A phenylalanine on a helix, with a tyrosine on either side in the sequence, is the landmark of this site. The target is an HTH luxR-type domain-containing protein from Enterobacteriaceae, and the binder is a three-helix miniprotein of 65 residues. All structures and outcomes here are computed, not measured, with each design judged at its predicted interface.

Target sequence: MAALIVTDNYFYLQGLLNIANDDYFVDWIDNVDSEFARFQCKRLSAEDYVIIHFSQIDKMLCAYRFYLSNSPAKVIVAPDAKFVSDVSDINNICFLSANASVKTVESILNLNKFKVRKRNLTEREEKIMALMLTGNVTHDVSEILGLSIKTVSLHKSNTSNKVGLLNNNTVTILKLMRFILPASGRNIAFI

Starting binder: MSLGYGFFKRAVYLAARGHEPLIREFQAIEADYIAEGGEGNPSPKVRAKFESLNEKVRETKRARN

The two are predicted to dock like this:
Amino acid sequence: MAALIVTDNYFYLQGLLNIANDDYFVDWIDNVDSEFARFQCKRLSAEDYVIIHFSQIDKMLCAYRFYLSNSPAKVIVAPDAKFVSDVSDINNICFLSANASVKTVESILNLNKFKVRKRNLTEREEKIMALMLTGNVTHDVSEILGLSIKTVSLHKSNTSNKVGLLNNNTVTILKLMRFILPASGRNIAFI
Amino acid sequence: MSLGYGFFKRAVYLAARGHEPLIREFQAIEADYIAEGGEGNPSPKVRAKFESLNEKVRETKRARN
Repeated sequence: MAALIVTDNYFYLQGLLNIANDDYFVDWIDNVDSEFARFQCKRLSAEDYVIIHFSQIDKMLCAYRFYLSNSPAKVIVAPDAKFVSDVSDINNICFLSANASVKTVESILNLNKFKVRKRNLTEREEKIMALMLTGNVTHDVSEILGLSIKTVSLHKSNTSNKVGLLNNNTVTILKLMRFILPASGRNIAFI
Repeated sequence: MSLGYGFFKRAVYLAARGHEPLIREFQAIEADYIAEGGEGNPSPKVRAKFESLNEKVRETKRARN
């Protein structure tokens, strides 16, 4: 089992190299759509991981889409977010906190154990989050969907709980939705 | 300091637990990193020190296994 590390953070890479056993494959990649990156994808199997960490969300999203499309490996997104159990699996998107415990990371890299309850958003939750991602606040979403403000707020709270965020933070939730909603193929345009 | 630095530091401390000379070496390098600003990726000089330490820590970890 190998892990390909895709990051622009020196210390995150060195931490992973410290933790990992000698019998795996790790490379530093800081330029996602490169000839080197495409070559590395050819060396990966379905038993391998790609772990992606960038401080800039747009770079992380670009890398995610590239490796999801070009590699059989399990792609793990490592954001600057805190999850209750260090990890989250929502709409089949795998997240690992960049601040995860050493033991959680050891389990993934050395024991091939990405363990978390898989959760899926409902269609209602996806519609609400898609509207919010395009700039609508709770009141706007309430009017557009014909729901009470209380109902919209409840669906937001349920979404945050399903994602497993340690602290409810709308900015963080919306950043993660950029990975989650495009993967679902949800069309947010309504007539 | 970044979340990546904190992660690296926790990894080093766990692997080198009970090995005081390695912990003291890390602390000296951390002081050098802080002295140059303590932000972002380290300078080449400080980077070389961290990499040398990281290899020693990995050897210690292998000796346990």

That phenylalanine is target F11, surrounded by binder Y5, F8, Y33, P42 and F50. The binder's first helix also reaches target N99 and V102, while its third runs from target Y10 to D22. Each design mutates the current lead, initially the starting binder.

## Design 1: R10→Q

R10→Q, in helix 1, ranks about the same as the current lead and is not kept. Arginine hydrogen-bonds to target N99 and the backbone of A100. Glutamine instead lies against target V102 and bonds to its backbone, apparently an even trade.

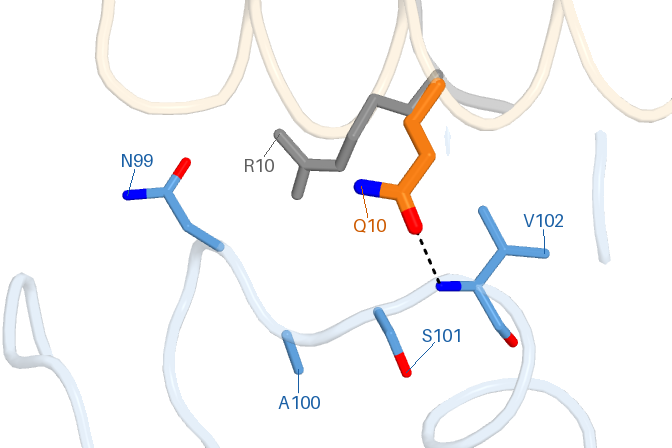
R10→Q near target N99, A100 and V102, with the old side chain gray, the new one orange and target residues blue. Each close-up shows one of several predicted models, with close polar atoms joined by dashes; the text counts only contacts that most of the models share.

## Design 2: F8→S

F8→S, in helix 1, is predicted to be harmful. Phenylalanine covers target F11, Q14 and G15, whereas serine reaches only F11. A small polar group probably cannot replace the surface that the ring buries, and F8 stays.

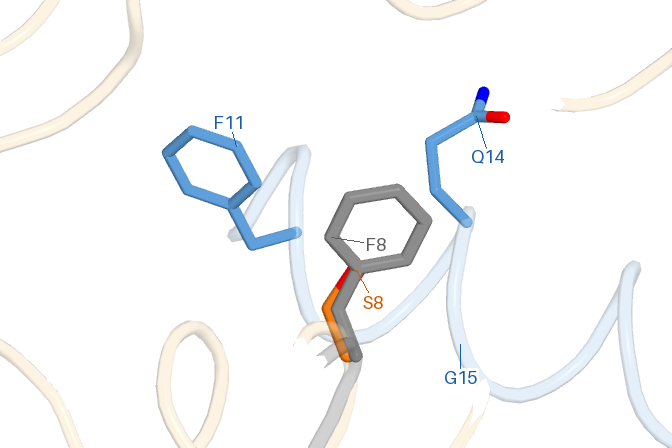
F8→S beside target F11, Q14 and G15.

## Design 3: R58→N

In helix 3, R58→N leaves the ranking, and the current lead, unchanged. Arginine's salt bridge to target D22 disappears, and asparagine only grazes target N18. The bridge may be dispensable because binder R62 also pairs with D22.

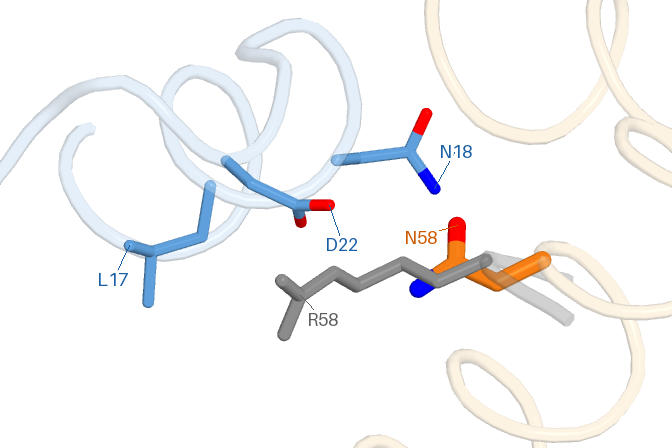
R58→N with target L17, N18 and D22.

## Design 4: R10→N and A11→Y

Together, R10→N and A11→Y in helix 1 rank far worse. The short asparagine loses arginine's bonds to target N99 and A100 and finds no lasting partner. Tyrosine retains alanine's contacts with target N18 and I19, adding V102 and a bond to the N18 backbone. This design alone cannot assign blame, and neither mutation is kept.

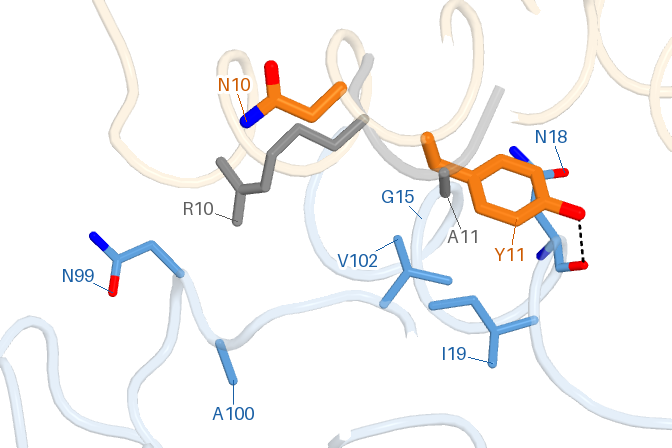
R10→N and A11→Y among target N18, I19, N99, A100 and V102.

## Design 5: A11→Y

Alone, A11→Y is predicted to be harmless, with no gain to carry forward. The ring again extends to target V102, though some contacts elsewhere are lost. The previous penalty therefore seems to come from R10→N or from the pairing. Glutamine, tolerated at binder position 10, may have the reach that asparagine lacks.

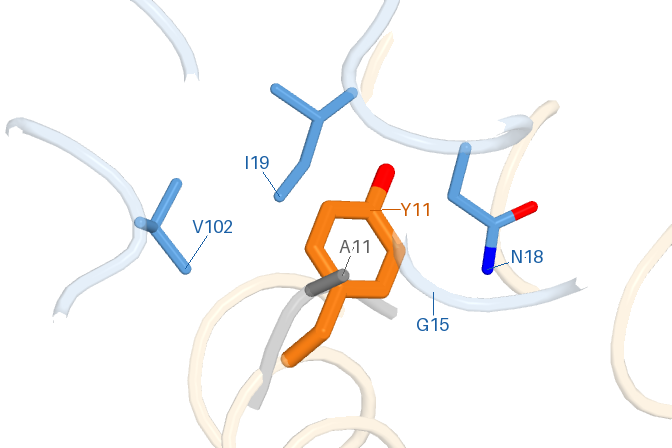
A11→Y beside target G15, N18, I19 and V102.

## Design 6: L14→Y

L14→Y, further along helix 1, ranks better and becomes the current lead. Leucine rests against target V102. Tyrosine preserves that contact and also touches and hydrogen-bonds to target E106. A ring tipped with a hydroxyl plausibly suits this spot, where a nonpolar side chain neighbors an acidic one.

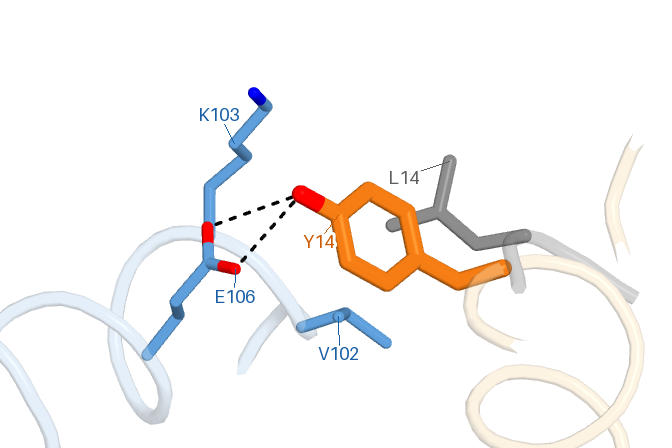
L14→Y with target V102, K103 and E106.

## Design 7: L3→K and F8→Y

Combining L3→K and F8→Y in helix 1 is predicted to be very harmful, and both are dropped. In the current lead, leucine contacts target D80 and N99, and phenylalanine contacts target F11, Q14 and G15. The variant cannot be placed reliably on the target, so no new contacts explain the result or single out either mutation.

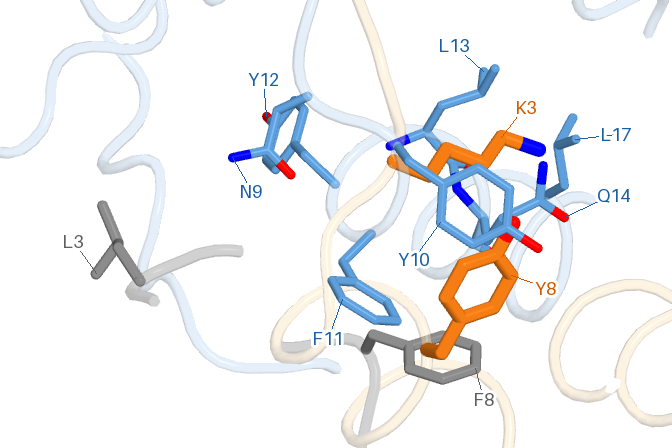
L3→K and F8→Y laid onto the earlier design's pose, near target Y10, F11, Y12 and Q14.

## Design 8: P42→F

P42→F, in the loop before helix 3, is predicted to be helpful and joins Y14 in the current lead. Both proline and phenylalanine sit against target Y10 and F11. With the partners unchanged, the likely gain is fuller contact between a larger aromatic side chain and those two rings.

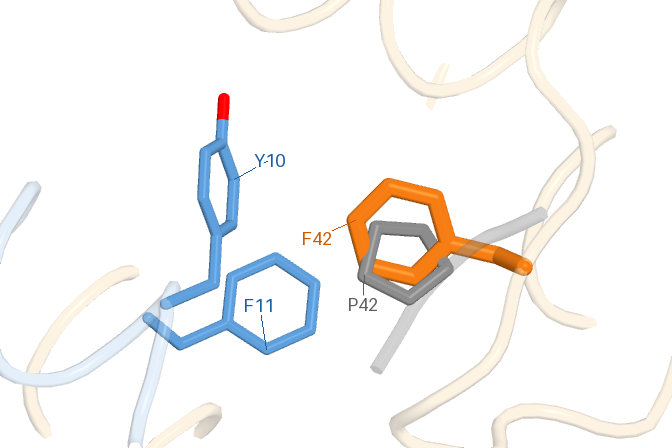
P42→F beside target Y10 and F11.

## Design 9: E51→D

With E51→D in helix 3, the design ranks level with the current lead, which stays. Glutamate by now only brushes target Y10, while the shorter aspartate nestles against it and forms hydrogen bonds. These additions bring no evident benefit, perhaps because polar groups must give up water to make them.

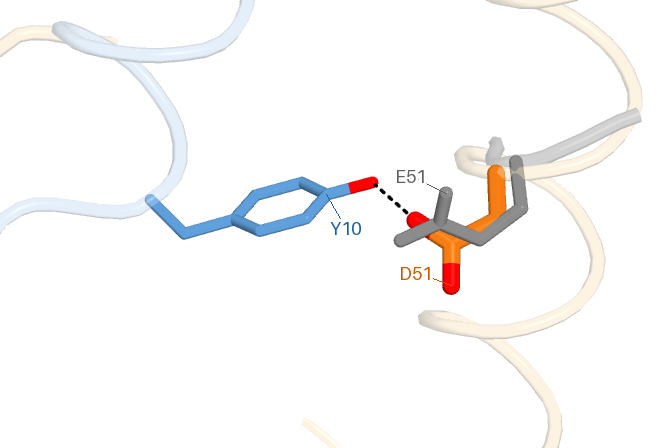
E51→D next to target Y10.

## Design 10: Y5→R and R62→L

Y5→R in helix 1, paired with R62→L in helix 3, ranks far worse and is set aside. The new arginine still touches target F11 but puts a charge where an aromatic ring was. Leucine forfeits the salt bridge to target D22 and makes no consistent contact. Either loss could matter, and their effects cannot be separated here.

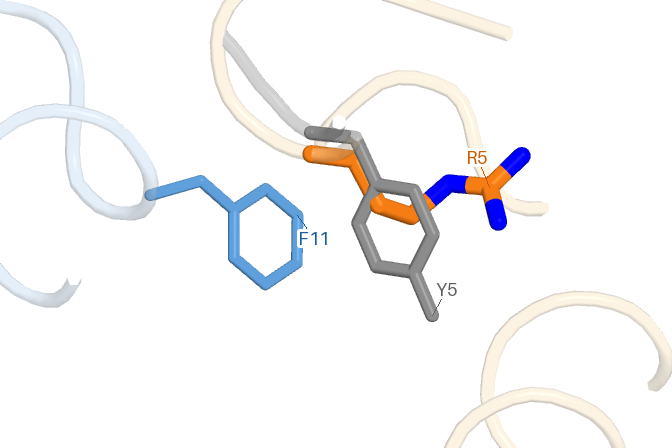
Y5→R next to target F11.

## Design 11: F8→R

F8→R is predicted to do considerable harm. In the current lead, phenylalanine contacts target F11 and Q14; arginine touches both, plus G15. A flexible, charged chain is probably a poor substitute for a flat ring here. Binder R10 also loses its bond to the backbone of target N99.

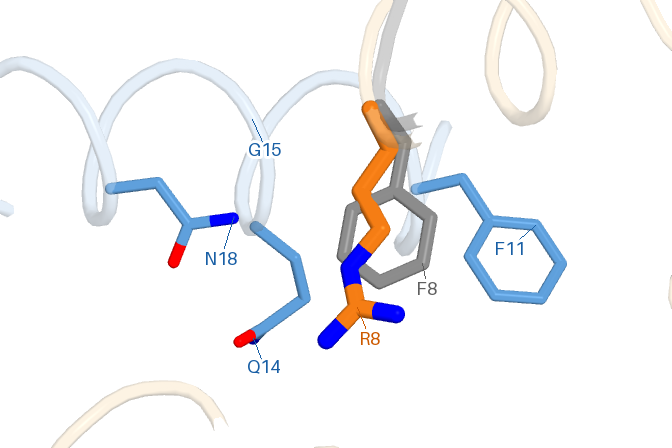
F8→R among target F11, Q14, G15 and N18.

## Design 12: F8→I

F8→I also ranks far worse, so phenylalanine remains. Isoleucine keeps target F11 and Q14 and adds G15, and the same bond from binder R10 is lost. Since small polar, charged and branched nonpolar replacements all rank lower, this position seems to need the ring's shape as well as its hydrophobicity.

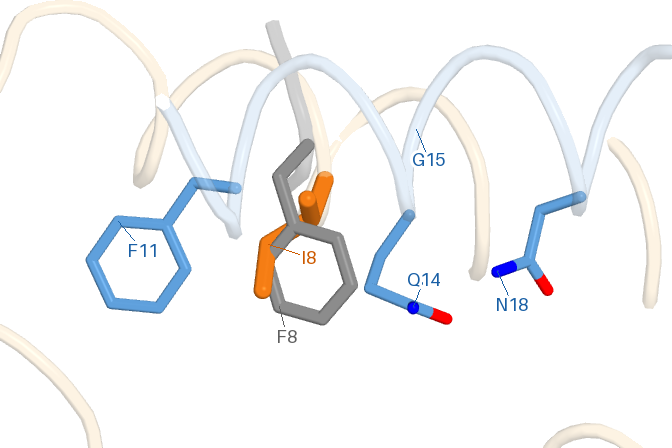
F8→I among target F11, Q14, G15 and N18.

## Design 13: Y5→F

Removing a hydroxyl with Y5→F makes little difference to the ranking, and the current lead keeps tyrosine. Either ring lies against target F11, suggesting that the hydroxyl contributes little.

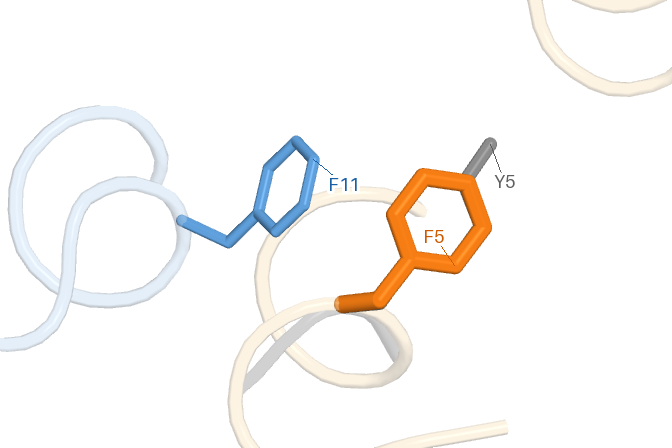
Y5→F next to target F11.

## Design 14: F7→L

F7→L, in helix 1, is predicted to be harmless but no better, and is not adopted. Phenylalanine spans target Y12, G15, L16, I19 and V105, while leucine retains only Y12 and L16. Those two may be the important partners, although the contacts do not establish why the loss is tolerated.

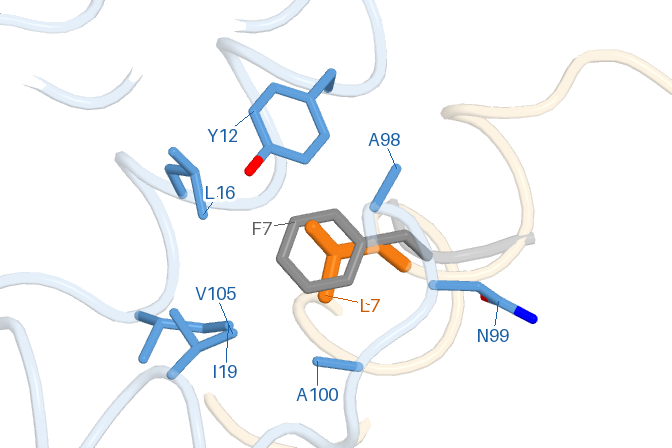
F7→L with target Y12, L16, I19 and V105.

## Design 15: G4→P and E51→D

G4→P in helix 1 and E51→D in helix 3 together rank better, and both are kept. Glycine scarcely meets the target, whereas proline fits against target N9, Y12 and H53, and neighboring binder L3 gains target A81, K82 and N99. Aspartate again turns a glancing contact with target Y10 into hydrogen bonds. Because E51→D alone is neutral, the gain probably comes from proline or from the combination. Proline is often tolerated near the start of a helix, where it can add nonpolar surface and stiffen the backbone.

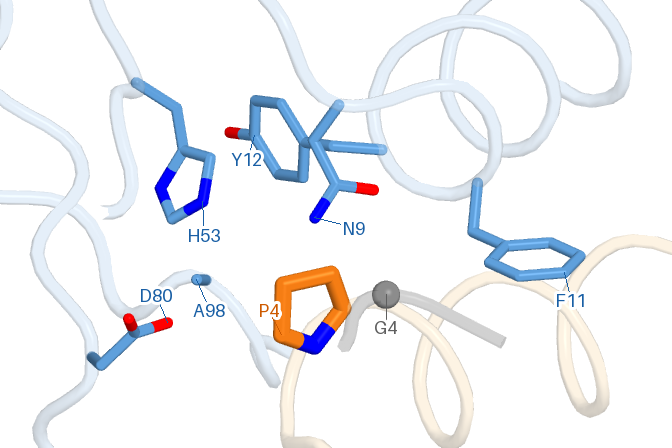
G4→P near target N9, F11, Y12 and H53.

## The resulting binder

Design 15 is the best overall. It carries G4→P, L14→Y, P42→F and E51→D, ranks far better than the start, and has a confidently predicted interface.

Final binder: MSLPYGFFKRAVYYAARGHEPLIREFQAIEADYIAEGGEGNFSPKVRAKFDSLNEKVRETKRARN

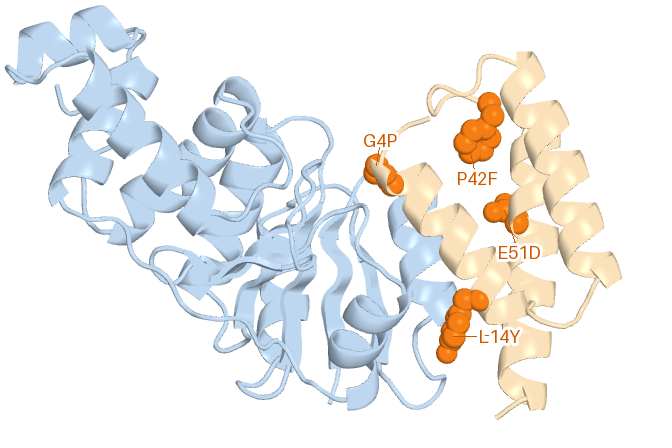
The whole final complex, with the target pale blue, the binder pale orange and side chains that differ from the start as orange spheres.

## What this target wants

The predictions favor aromatic rings around target Y10 and F11: phenylalanine at binder positions 8 and 42, and tyrosine or phenylalanine at 5. They also favor tyrosine at binder position 14, spanning target V102 and E106, and proline at 4 against target Y12 and H53, tested only alongside aspartate at 51.

Elsewhere the binder has latitude. Taken singly, position 7 accepts leucine, 10 glutamine, 11 tyrosine, 51 either acid and 58 asparagine. The predictions argue against serine, arginine or isoleucine at position 8, and against three pairings: R10→N with A11→Y, L3→K with F8→Y, and Y5→R with R62→L. Retaining binder L3, a long polar side chain at 10, and the salt bridge from R62 to target D22 is therefore the cautious choice.